The target was a bacterial protein of the TIGR04076 family, or possibly one domain of it.

Target sequence: MANYKIKCEAVDIRGESGTCPGSAKCRKGEIYILAARTPEPGGMCGRAFAAVHPMAFAMRWSEKMEWEKAEHVDVICPDGFVTYRLSRIKE

Its site was a largely hydrophobic helical surface bordered by loops and arginines.

Starting minibinder, 93 residues: SEAGRLLFAYYAVMQAAAIAAEFSGGNKRVIRRAARVQGKLQNLSDEQIDEILEAHFSMTKDEVNVPLKQFKRRYGKKYDEMKPINKEIVKNV

Co-folded model of the target and the binder:
Amino acid sequence: MANYKIKCEAVDIRGESGTCPGSAKCRKGEIYILAARTPEPGGMCGRAFAAVHPMAFAMRWSEKMEWEKAEHVDVICPDGFVTYRLSRIKE
Amino acid sequence: SEAGRLLFAYYAVMQAAAIAAEFSGGNKRVIRRAARVQGKLQNLSDEQIDEILEAHFSMTKDEVNVPLKQFKRRYGKKYDEMKPINKEIVKNV
């Protein structure tokens, strides 16, 4: 049965500073590892996590998704600032 | 597709948890029971249901997460001691 960790990388941030204007202050290139446990307080923006986790869950427990032809899936944060790229960590 | 089933199941369990939270005033036992009932209907394992439940409780706390390296520094030794399933979120991949 598939059981992957998911790399979640902030690959693009709208705006000139390259830093999310929200409270999380996410920067381009930040990486979060999504697995069985939810990130602890002070980590990934909670709203962004809520937006990416359904897709990350499906990717963790499957080998391939029909829409996964590029071997990653991009999810935009709810506020439209950050594009998160999700990919399976193959070991 | 299997991935599509997993997405549907995710939202179904989340909805069951949210409904239980509203009717029970946030009673964690009631919320967990509702999520497990729905998760089993969707053919999810206990581990899969637990992952969704943990996300539900995290989302209701209005929290953000530190980058992985800061998280490991903050919770260092306890993280290493939790090597089984509880460690996967913070594992230094």

Binder helix 1 lay across target P54, F57 and W61, while helix 3 reached target R37, F49, F57 and R60. All structures were generated computationally, and the binding effects were predicted from them rather than measured.

Round 1 changed K to R at position 40, a helix 2 residue without lasting target contact. The swap left a binder predicted to be about equally good, and was not kept. The pose shifted and binder S58 gained a hydrogen bond to target T38, but the arginine stayed unengaged.

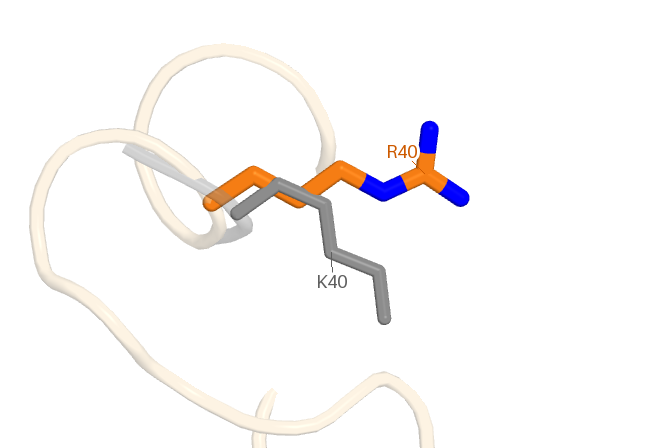
K to R at position 40, old side chain gray and new orange, with no target residue (blue in other close-ups) near enough to draw. These views use one predicted model apiece and draw its polar contacts as dashes; the description keeps to bonds found in a majority of the models.

Round 2 changed I to E at position 89 in helix 5, also off the interface. This greatly boosted predicted binding and was carried forward. The glutamate made no steady contact, but in a shifted pose binder L44 met target F57, binder E63 met target G46 and R47, and binder L7 left target A58. The contacts did not explain how the mutation caused this.

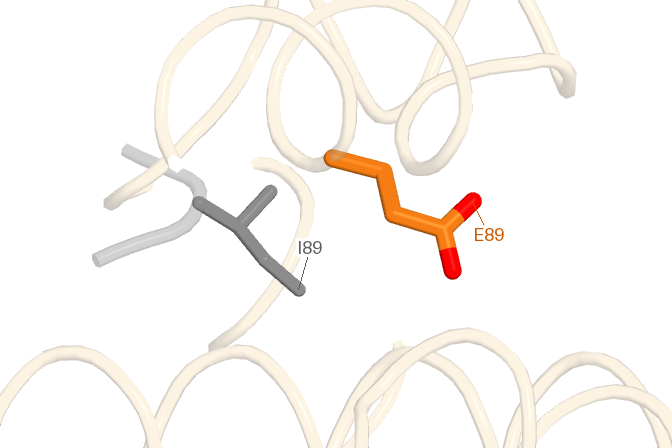
I to E at position 89, with the old binder superimposed on the new pose.

Round 3 combined L to I at position 44, E to F at 51 and Q to F at 70. L44 had touched target F57, E51 had formed a salt bridge with target R60 and a hydrogen bond with target W61, and Q70 had hydrogen-bonded to the backbone of target A51. Modelled binding was severely impaired relative to the best design so far. No reliable pose emerged, plausibly because phenylalanine could replace none of those polar bonds.

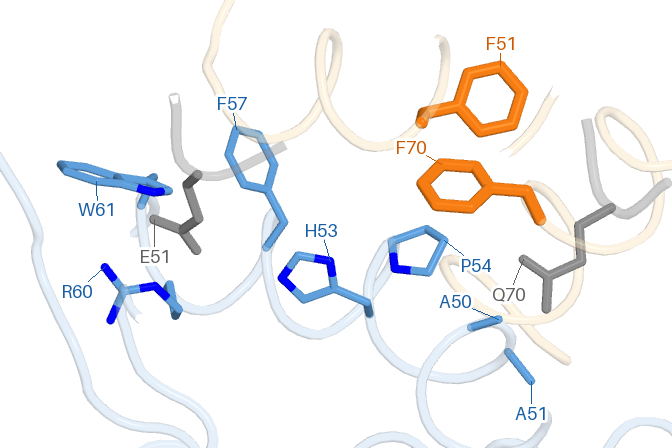
E to F at position 51 and Q to F at 70, near target A51, R60 and W61.

Round 4 tried E to R at position 2, S to N at 58 and R to K at 73. E2 had rested against target S62, S58 had grazed target T38 and F49, and R73 had no steady partner. For predicted binding, the combination was highly detrimental. The binder could not be placed reliably, which those modest contacts did not explain.

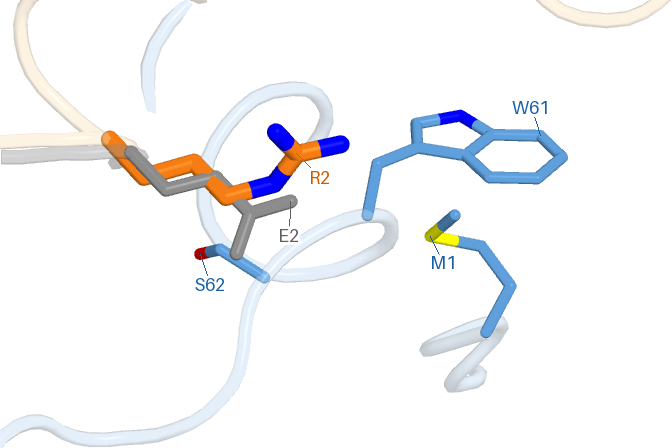
E to R at position 2, near target M1, W61 and S62.

Round 5 introduced L to E at position 7, Q to F at 48 and V to D at 66. L7 had covered target P54, M55 and W67, Q48 target F57 and W61, and V66 target A50, A51 and P78. Computed affinity stood far below that of the best design so far. No convincing complex formed, perhaps because burying carboxylates against nonpolar patches is costly.

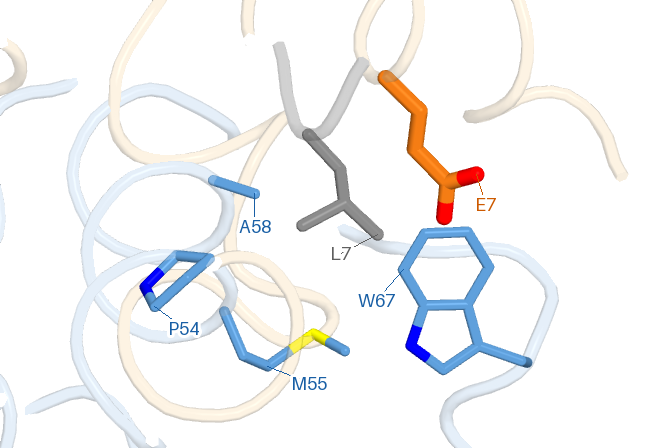
L to E at position 7, near target P54, M55, A58 and W67.

Round 6 changed E to V at position 47, E to A at 51 and A to W at 55, all in helix 3. Their target partners had included W61, R60 and F49, respectively. The swaps left a much weaker predicted binder. Its placement was uncertain, and either the lost salt bridge or crowding by tryptophan could have contributed.

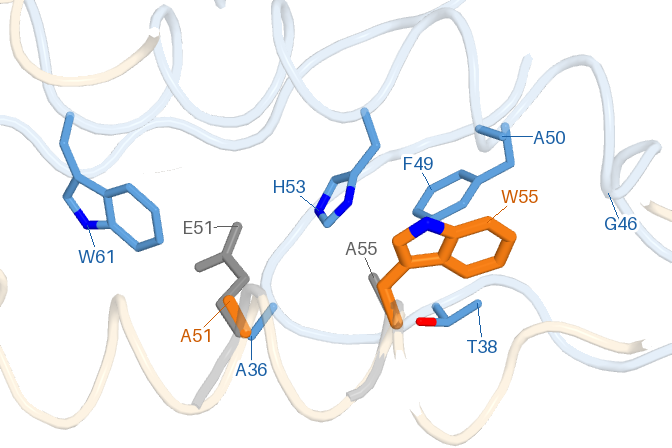
E to A at position 51 and A to W at 55, near target F49, H53 and W61.

Round 7 changed F to A at position 23, a helix 1 residue outside the interface. This hardly altered predicted binding and was not kept. Alanine likewise made no steady contact, suggesting that the interface did not need the ring.

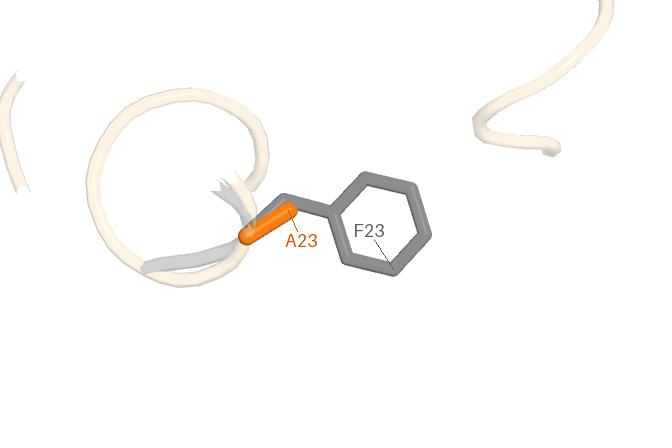
F to A at position 23, with no target residue near enough to draw.

Round 8 combined L to V at position 7, E to F at 54 and Q to K at 70. L7 had sat on the patch around target M55, E54 had formed a salt bridge with target R37, and Q70 had bonded to target A51. Modelled binding was strongly impaired. In a shifted pose, valine only grazed the target, lysine disengaged, and phenylalanine lay against target R37 without pairing its charge. Any of these losses could have mattered.

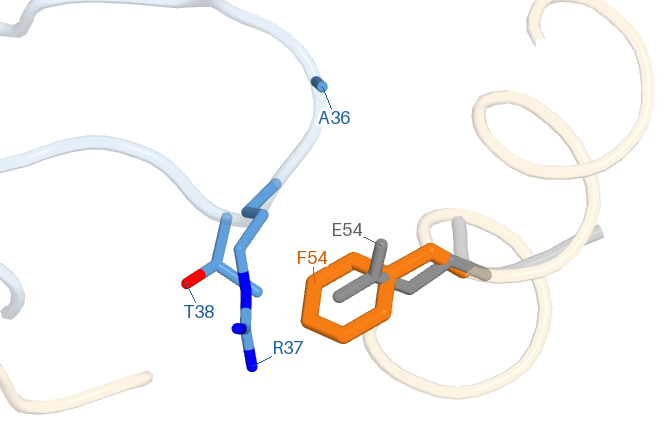
E to F at position 54, near target A36, R37 and T38.

Round 9 changed L to K at position 41 in helix 2, E to Y at 47 and E back to I at 89. Only E47 had touched the target, at W61. For predicted binding, the set was beneficial, and it became the best design so far. None of the new residues made steady contact, leaving the gain unexplained. The contacts acquired in round 2 survived without binder E89.

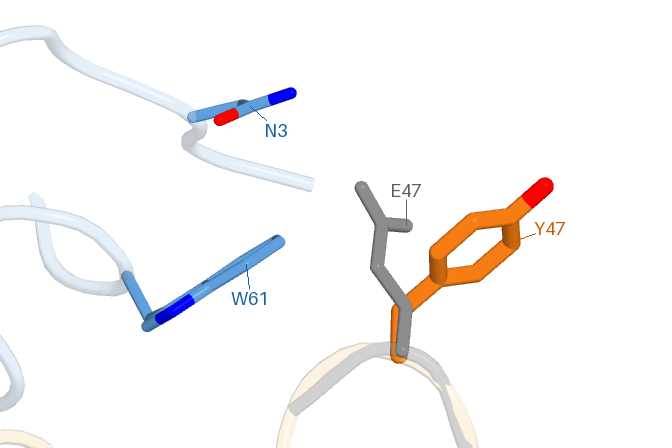
E to Y at position 47, near target N3 and W61.

Round 10 tried E to A at position 54, S to T at 58 and E to D at 63. E54 had paired with target R37, S58 had grazed target F49, and E63 in helix 4 had lain against target G46 and R47. Expected affinity fell far below that of the best design so far. The pose shifted and threonine met target T38 and F49, but the salt bridge vanished and binder D63 and V66 came away. The shorter side chains at 54 and 63 probably lacked the reach.

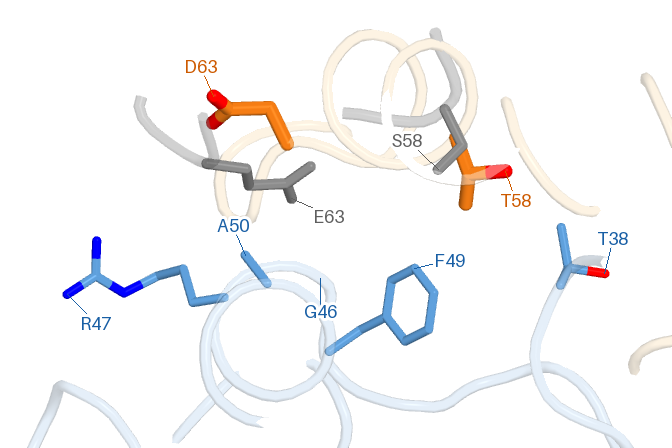
S to T at position 58 and E to D at 63, near target T38, R47 and F49.

Round 11 introduced G to F at position 4, V to W at 66 and P to G at 67. G4 had skimmed target W67, V66 had covered target A50, A51 and P78, and P67 had touched target A50. The swaps left a weaker predicted binder. Phenylalanine reached target E66 and W67, but tryptophan retained only target P78, glycine scarcely reached the surface, and binder Q70 lost its hydrogen bond. Helix 4 seemed to fit less closely.

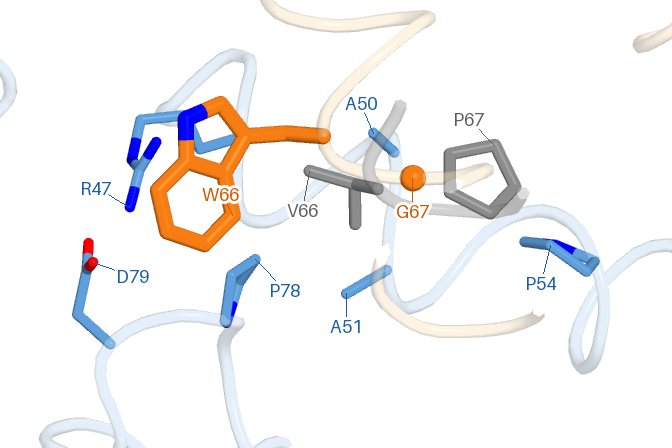
V to W at position 66 and P to G at 67, near target A50, A51 and P78.

Round 12 changed E to Y at position 63, beside target G46 and R47. This alone sharply reduced predicted binding. Tyrosine found no steady partner, the pose moved, and binder V66 lost its contacts, suggesting that the glutamate helped seat helix 4.

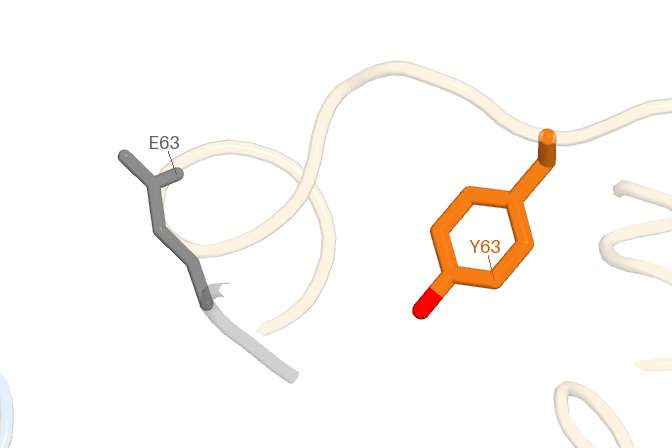
E to Y at position 63, with the old binder superimposed on the new pose.

Round 13 changed P to V at position 67, which had rested on target A50. Modelled binding was roughly preserved, and proline was retained. Valine kept that contact, although binder A55 left target H53. Either compact nonpolar side chain apparently sufficed.

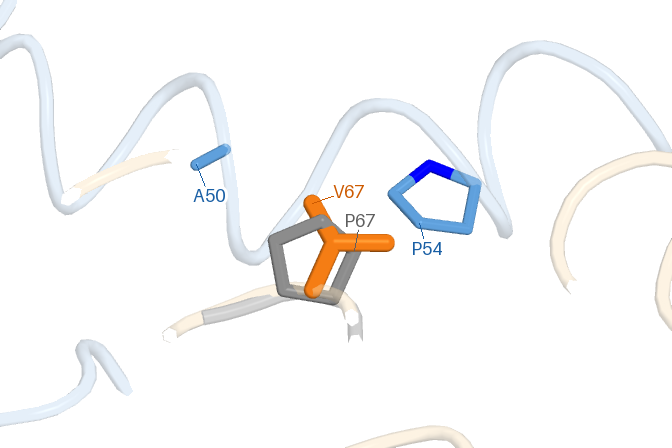
P to V at position 67, near target A50 and P54.

Round 14 changed E to A at position 63, again opposite target G46 and R47. For predicted binding, this was highly detrimental. Alanine made no steady contact, binder V66 left target A50 and A51, and binder L44 left target F57. Since small and large replacements both fared badly, glutamate's length and negative charge near the arginine probably mattered, though no salt bridge was modelled there.

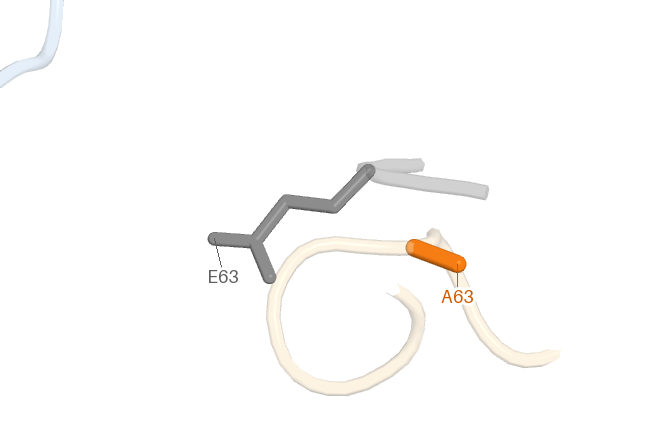
E to A at position 63, with the old binder superimposed on the new pose.

Round 15 combined Y to L at position 10, Y to W at 11 and E to R at 51. Both tyrosines had touched target P54, Y10 had hydrogen-bonded to target H53, and E51 had paired with target R60. Computed affinity stood far below that of the best design so far. No dependable pose emerged, with repulsion between arginines and the missing tyrosine hydroxyl among the possible causes.

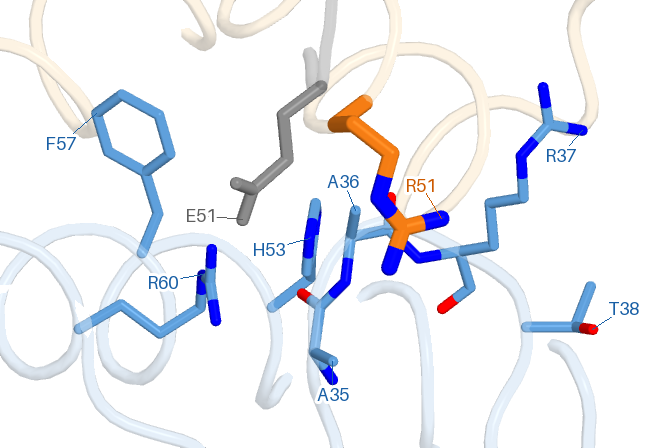
E to R at position 51, near target A36, F57 and R60.

Round 16 tried E to Q at position 51, I to V at 52 and E to Y at 54. The glutamates had paired with target R60 and R37, and I52 had touched target F57. The swaps left a far weaker predicted binder. It had no trustworthy placement, possibly because both charge pairs were removed.

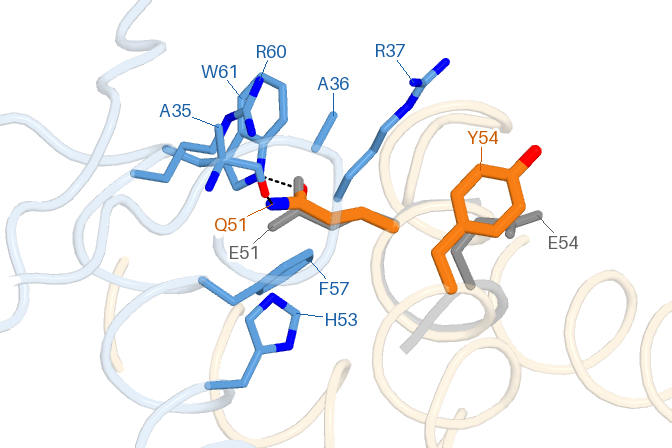
E to Q at position 51 and E to Y at 54, near target R37, F57 and R60.

Round 17 changed S to P at position 58, which had lightly brushed target F49. This greatly reduced predicted binding. Proline made no steady contact, and although binder H56 gained target A50, binder A55 lost target H53 and binder M59 lost target F49 and A50. Lacking a backbone amide hydrogen, proline may have distorted the end of helix 3.

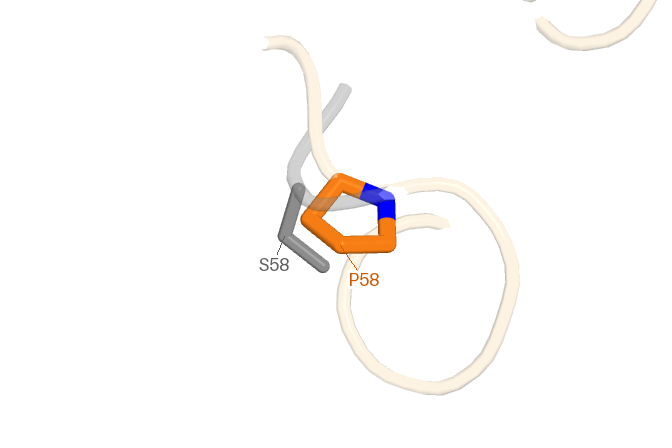
S to P at position 58, with the old binder superimposed on the new pose.

Round 18 combined L to F at position 7, E to M at 54 and E to Y at 63, whose target partners had included M55, R37 and R47, respectively. Modelled binding was severely impaired. In a shifted pose, phenylalanine traded target W67 for A58, methionine touched target R37 without a salt bridge, and tyrosine disengaged. Given round 12, the tyrosine alone might have caused the decline.

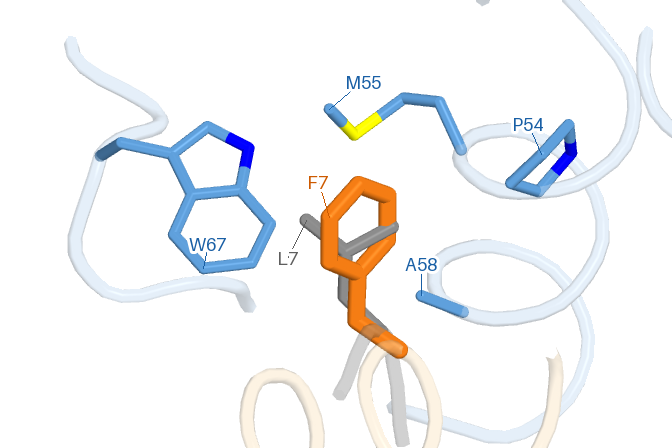
L to F at position 7, near target P54, M55, A58 and W67.

The best design overall came from round 9 and was predicted to bind far better than the start, with a confidently modelled interface. It differed only by L to K at position 41 and E to Y at 47, neither tested alone.

Final sequence: SEAGRLLFAYYAVMQAAAIAAEFSGGNKRVIRRAARVQGKKQNLSDYQIDEILEAHFSMTKDEVNVPLKQFKRRYGKKYDEMKPINKEIVKNV

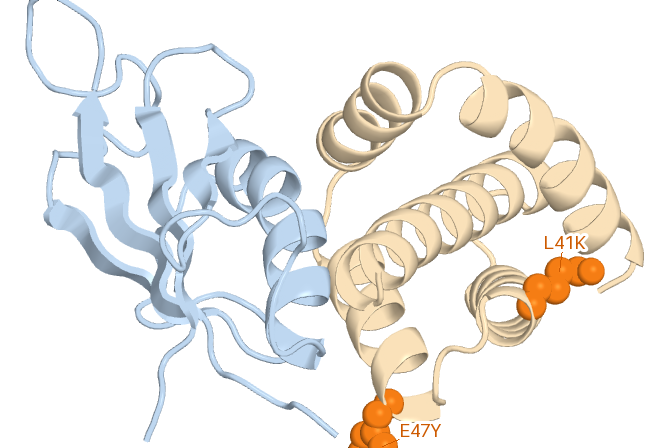
The final complex, target pale blue and binder pale orange, with side chains that differ from the start as orange spheres.

The predictions favored a nonpolar center, with binder L6, L7, Y10, Y11, L44 and I52 covering the target surface around P54, F57 and W61, and binder Y10 hydrogen-bonding to target H53. Around it they favored glutamates at binder positions 51, 54 and 63, facing target R60, R37 and R47, although only position 63 was tested in isolation. Compact binder residues (A55, V66, and proline or valine at 67) appeared to suit target F49, A50 and A51, with binder Q70 bonding to the target backbone. The predictions argued against replacing E63 or putting proline at 58 and, less directly, against removing the salt bridges, placing charge at 7 or 66, or adding bulk at 55 or 66.